Interviewer: This site on an acyl carrier protein poses a chemical problem: a largely helical surface where acidic side chains, which prefer water, lie among nonpolar ones that prefer burial. Our binder is a nanobody, numbered sequentially along its chain.

The target is: MDTGTHASTGTDTGTRSAPRTSADPQSGTGPGEAGRAERRTRIRDVAAAVFSADPAAVEAATDFEHDLDADSLLAVEFVVELEKALGVPLEVEQIPRLMSGLDRAYDEIARTAGW

The starting nanobody is: QVQLVETGGGLVQPGGSLKLSCAASGSTISSYAVGWYRQAPGKQRELVATMRGGRPLISEDSVKGRFTISRDNAKNTVYLQMNSLKPEDTAVYYCNAIRLSDDGLVYWGQGTQVTVSS

Designer: All the structures and binding outcomes here are predictions from modelled complexes, not measurements.

Interviewer: The first trial changes the nanobody's alanine 33 to tryptophan, in CDR1. What does the alanine touch?

Designer: The starting design has no reliable placement on the target, so its contacts are unknown. Tryptophan is predicted to diminish binding. The placement stays uncertain, leaving the loss unexplained.

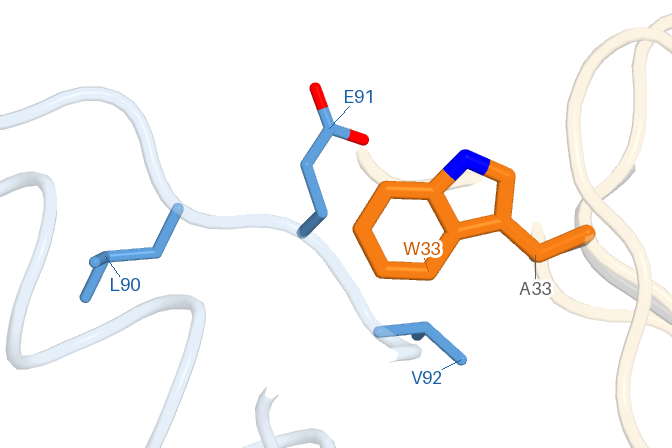
Alanine 33 to tryptophan near target Leu90, Glu91 and Val92, with the old binder overlaid on the new pose, the old side chain gray, the new one orange and target residues blue. Throughout, dashed lines are the polar contacts of just the one model drawn; the text follows the consensus of the predictions, so the two can differ.

Interviewer: What about isoleucine 98 to glutamate, in CDR3?

Designer: The modelled interaction gets weaker. Neither version docks convincingly, though an added negative charge may suit an acidic target poorly.

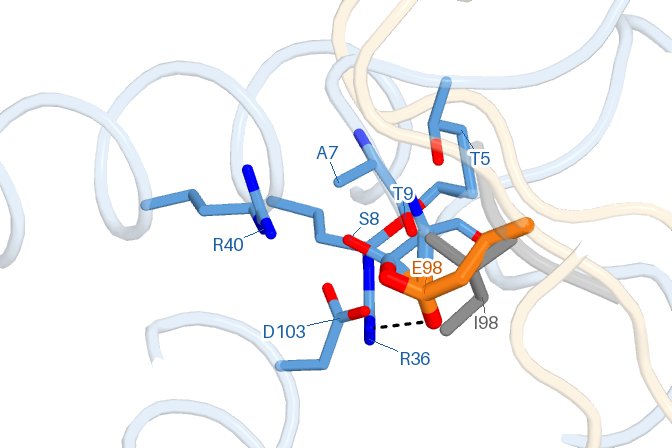
Isoleucine 98 to glutamate, overlaid on the new pose, with target residues including Thr9, Arg36 and Arg40.

Interviewer: And leucine 100 to serine, in the same loop?

Designer: That is predicted to diminish binding. Serine gives up nonpolar surface, but without a trustworthy complex I cannot name a lost contact.

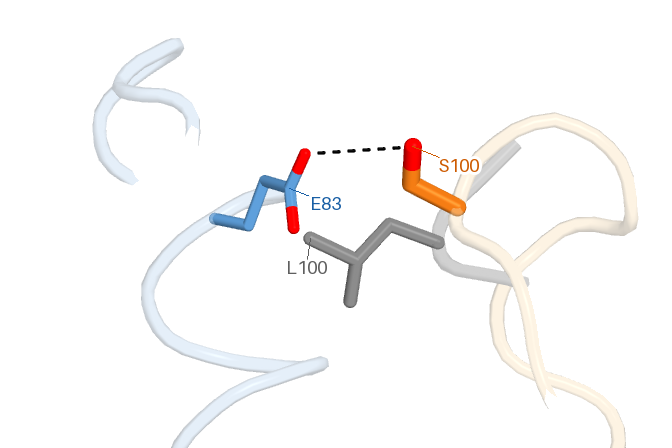
Leucine 100 to serine, overlaid on the new pose, with target Glu83.

Interviewer: Still in CDR3, what does aspartate 103 to glutamate do?

Designer: Predicted binding is essentially unchanged. The side chain lengthens with the same charge, and the docking remains unresolved.

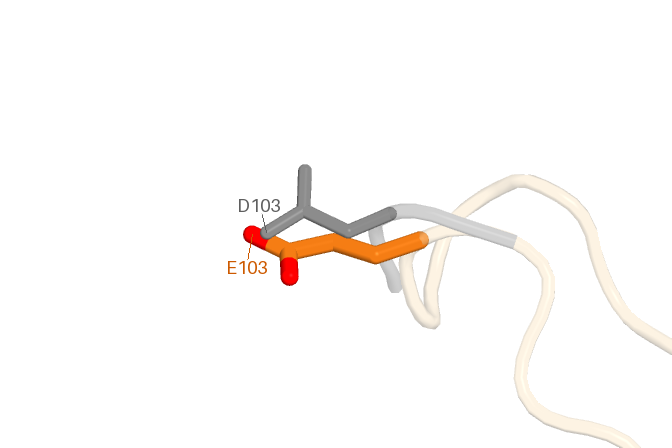
Aspartate 103 to glutamate, with no target residue close enough to draw.

Interviewer: How about serine 59 to threonine, in CDR2?

Designer: The modelled interaction stays about level. Threonine keeps the hydroxyl and adds a methyl group, with no dependable contacts before or after.

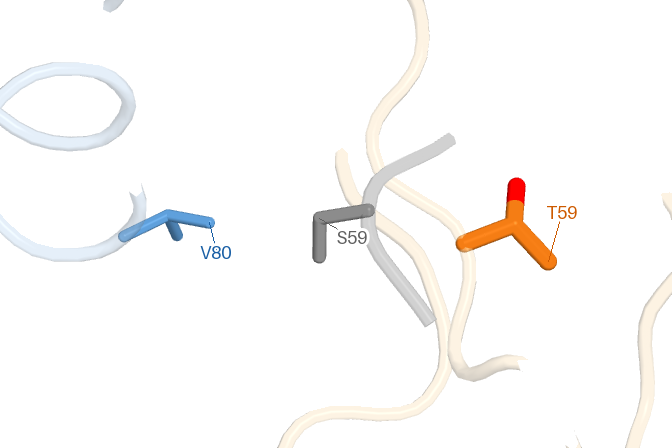
Serine 59 to threonine, with target Val80.

Interviewer: This trial combines threonine 50 to asparagine and leucine 57 to phenylalanine in CDR2 with leucine 100 to isoleucine in CDR3.

Designer: Together they are predicted to diminish binding. The complex is still uncertain, and no single change can be blamed.

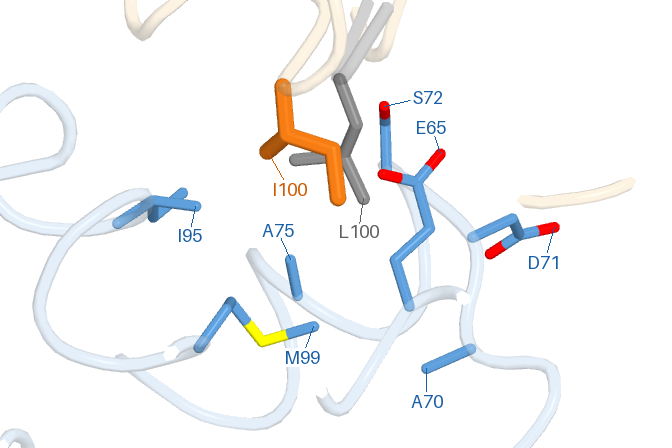
Leucine 100 to isoleucine, with target residues including Glu65, Asp71, Ser72 and Ala75.

Interviewer: What happens with arginine 52 to methionine, in CDR2?

Designer: The modelled interaction weakens. A positive charge disappears, but neither model is sure enough to show whether that is the cause.

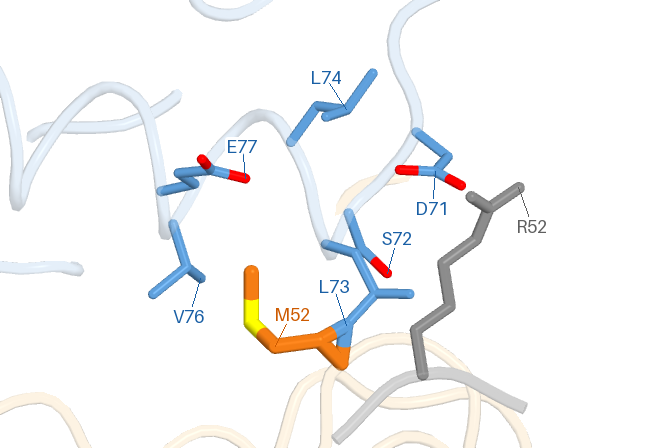
Arginine 52 to methionine, with target residues including Asp71, Ser72 and Leu73.

Interviewer: And leucine 57 to tryptophan?

Designer: Predicted binding holds roughly steady. The large ring brings no settled position on the target.

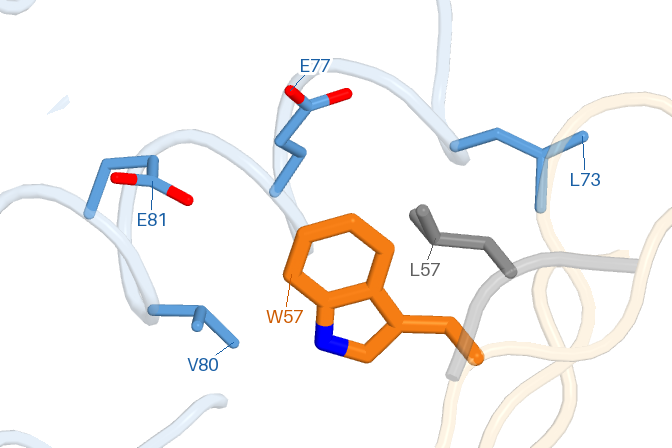
Leucine 57 to tryptophan, with target Leu73, Glu77, Val80 and Glu81.

Interviewer: Back in CDR3, what about arginine 99 to lysine?

Designer: It is predicted to diminish binding, although the charge is preserved. The models are too uncertain to say why, and the starting design remains the parent sequence, the best so far.

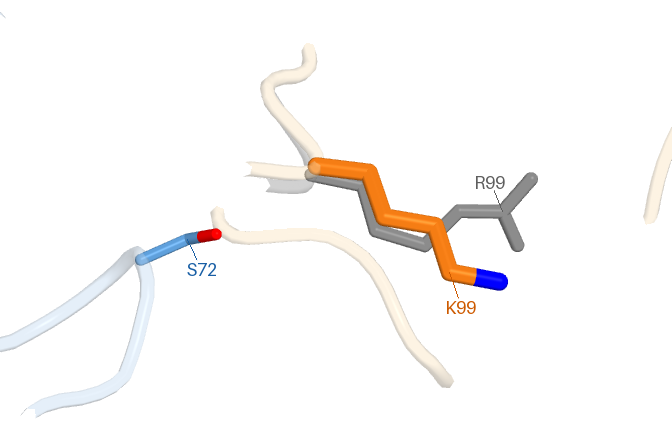
Arginine 99 to lysine, with target Ser72.

Interviewer: Next is glycine 104 to phenylalanine, also in CDR3.

Designer: The glycine has no known partners. With phenylalanine, the modelled interaction gets far stronger, and this becomes the parent sequence. The nanobody now docks convincingly, its new ring resting against target Glu93, Ile95 and Pro96. Isoleucine and proline offer nonpolar surfaces that glycine has no side chain to cover, so the ring probably anchors the loop there.

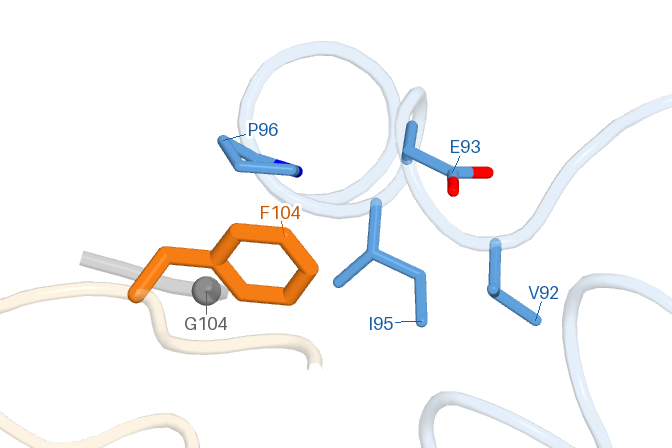
Glycine 104 to phenylalanine, with target Val92, Glu93, Ile95 and Pro96.

Interviewer: What if we change phenylalanine 104 to valine?

Designer: Replacing the ring that covers those target residues is predicted to diminish binding sharply. The docking becomes unreliable again. Valine is nonpolar too, but may be too short to span the patch.

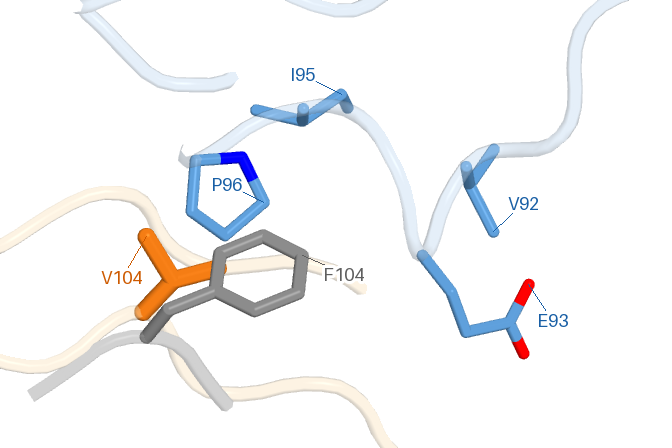
Phenylalanine 104 to valine, with target Val92, Glu93, Ile95 and Pro96.

Interviewer: And phenylalanine 104 to leucine, from the same parent sequence?

Designer: The modelled interaction gets much weaker. Leucine still reaches target Glu93, Ile95 and Pro96. Elsewhere, binder Leu47 and Thr50 leave target Val76, Thr50 moves onto target Leu73, and binder Leu100 loses target Asp71. Touching the same partners seems insufficient; the broad, flat ring may seat the whole nanobody better.

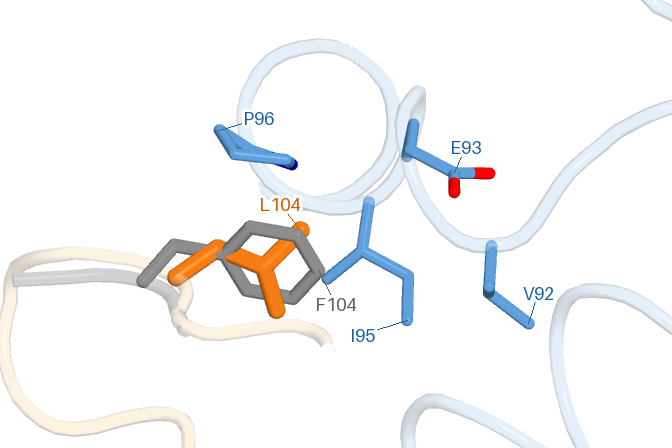
Phenylalanine 104 to leucine, overlaid on the new pose, with target Val92, Glu93, Ile95 and Pro96.

Interviewer: How does phenylalanine 104 to isoleucine fare?

Designer: It is predicted to diminish binding greatly, and no reliable placement survives. As with valine and leucine, a branched chain apparently cannot stand in for the ring. Phe104 stays.

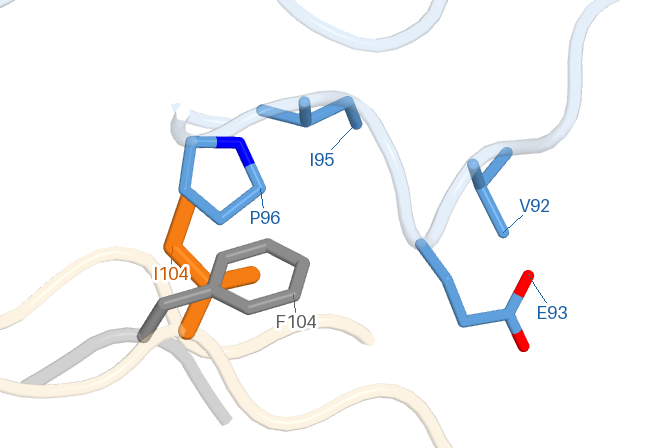
Phenylalanine 104 to isoleucine, with target Val92, Glu93, Ile95 and Pro96.

Interviewer: Further along CDR3, what about valine 106 to leucine?

Designer: The valine only grazes target Val92 and Glu93. Leucine is predicted to boost binding and joins the parent sequence. It sits firmly against both, probably because its extra length closes a gap. Meanwhile, the backbone of binder Ile98 gains a hydrogen bond to target Ser72, and binder Phe104 lets go of target Glu93.

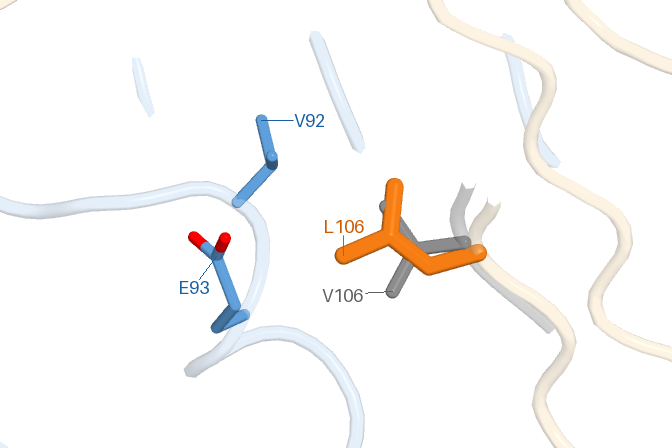
Valine 106 to leucine, with target Val92 and Glu93.

Interviewer: Now take arginine 55 to leucine in CDR2, together with leucine 100 to phenylalanine and phenylalanine 104 to histidine. What do the old residues touch?

Designer: Arg55 forms a salt bridge with target Asp71 and leans on target Leu73. Leu100 lies against target Glu65, Asp71, Ser72 and Ala75, while Phe104 covers target Ile95 and Pro96. With these changes, the modelled interaction gets far weaker and the docking becomes doubtful. Losing the charge pair, crowding position 100 or making the ring at 104 smaller and more polar could each contribute.

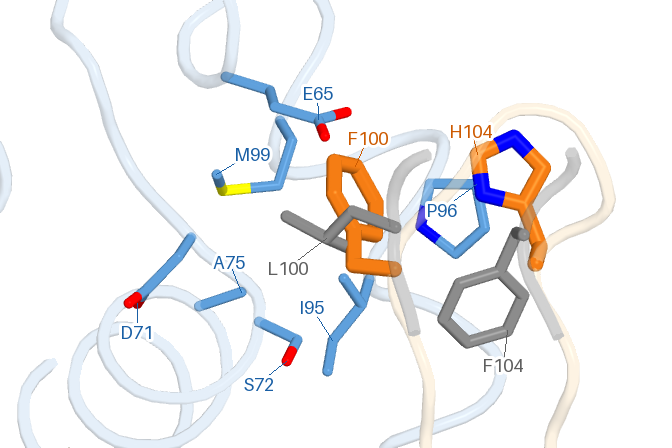
Leucine 100 to phenylalanine and phenylalanine 104 to histidine, with target residues including Asp71, Ser72, Ile95 and Pro96.

Interviewer: What about arginine 52 to tryptophan?

Designer: The arginine touches target Asp71 and Leu73 and makes a salt bridge with the aspartate. Predicted binding comes out about the same, so the parent sequence stands. Tryptophan keeps both contacts without the bridge. Binder Asp61 gains a salt bridge to target Lys84, and binder Leu100 a backbone hydrogen bond to target Ser72. Backbone hydrogen bonds from binder Ala33 and Ile98 to that serine disappear, as does one from binder Ser101 to target Glu65. The gains and losses may cancel.

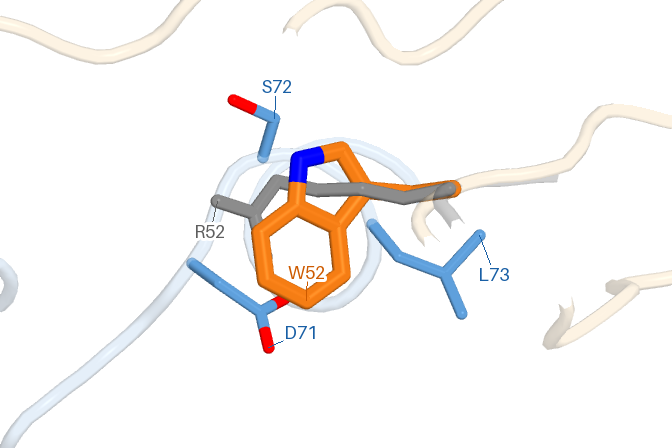
Arginine 52 to tryptophan, with target Asp71, Ser72 and Leu73.

Interviewer: What does phenylalanine 104 to leucine do now that Leu106 is present?

Designer: Here the ring rests on target Ile95 and Pro96. Replacing it is again predicted to diminish binding steeply. Leucine keeps those partners, and binder Arg45 gains a salt bridge to target Glu91. However, binder Ala33 loses its backbone hydrogen bond to target Ser72, binder Leu47 leaves target Val76, and binder Leu100 leaves target Ala75. Once more, the ring seems to support distant contacts.

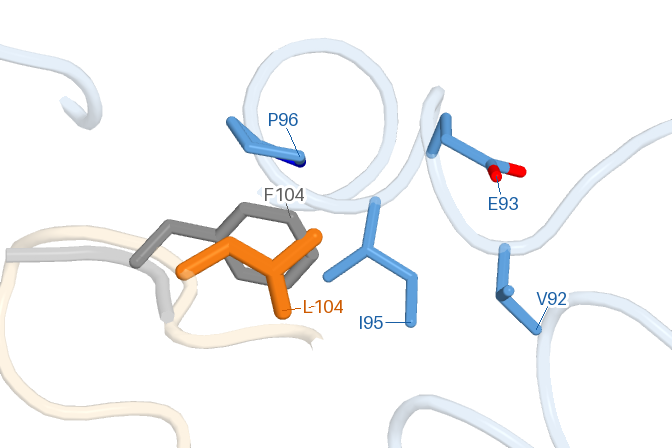
Phenylalanine 104 to leucine in the Leu106 background, with target Val92, Glu93, Ile95 and Pro96.

Interviewer: This trial combines arginine 52 to glutamate, serine 101 to glycine in CDR3, and leucine 106 to isoleucine.

Designer: Arg52 pairs with target Asp71 and touches target Leu73, the Ser101 backbone hydrogen-bonds to target Glu65, and Leu106 contacts target Val92 and Glu93. The combination is predicted to boost binding and is carried forward.

Gly101 and Ile106 preserve their predecessors' contacts. Glu52 sits near the like charge of target Asp71, but hydrogen-bonds to the backbone of target Ser72 and Leu73, which may offset the repulsion. Binder Leu57 gains contact with target Val76, and a backbone hydrogen bond from binder Leu100 to target Ser72 replaces those from binder Ala33 and Ile98. No one change can take the credit.

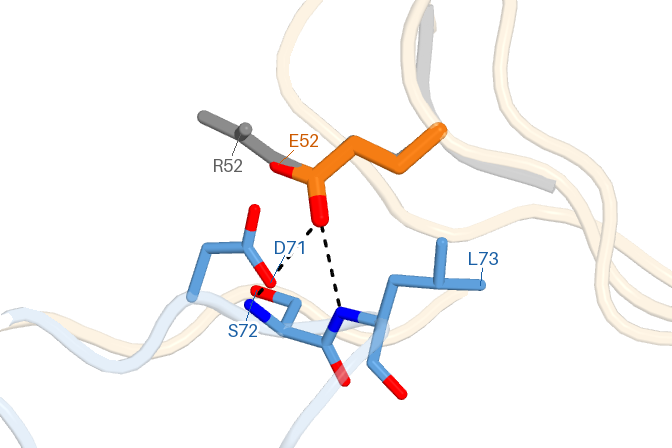
Arginine 52 to glutamate, with target Asp71, Ser72 and Leu73.

Interviewer: Which design is best overall?

Designer: That last one, carrying Glu52, Gly101, Phe104 and Ile106. Its modelled interaction is far stronger than the starting design's, and its interface is predicted with confidence.

Its sequence is: QVQLVETGGGLVQPGGSLKLSCAASGSTISSYAVGWYRQAPGKQRELVATMEGGRPLISEDSVKGRFTISRDNAKNTVYLQMNSLKPEDTAVYYCNAIRLGDDFLIYWGQGTQVTVSS

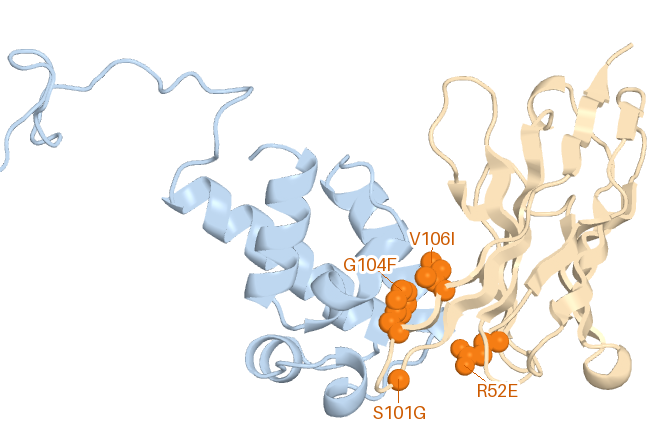
The whole final complex, with the target pale blue, the binder pale orange and side chains that differ from the start as orange spheres.

Interviewer: So what does this target want from a binder?

Designer: Above all, the predictions favor phenylalanine at binder position 104, over target Ile95 and Pro96. At 106 they favor a longer nonpolar side chain against target Val92 and Glu93: leucine improves on valine, and isoleucine works in combination.

In the final model, binder Tyr37, Ile98 and Trp108 also surround target Val92, while binder Leu47, Thr50 and Leu57 cover target Val76, and binder Leu100 lies across the surface around target Ser72. Polar partners meet the target's acids: binder Arg55 with Asp71, Arg45 with Glu93, and Gln44 with Glu83. Most of these contacts are not tested individually. Position 52 need not be positive once Phe104 is present, since it tolerates tryptophan and, in combination, glutamate.

The predictions argue most strongly against glycine, valine, leucine or isoleucine at 104. With less structural support, they also disfavor tryptophan at 33, methionine at 52, glutamate at 98, lysine at 99 and serine at 100.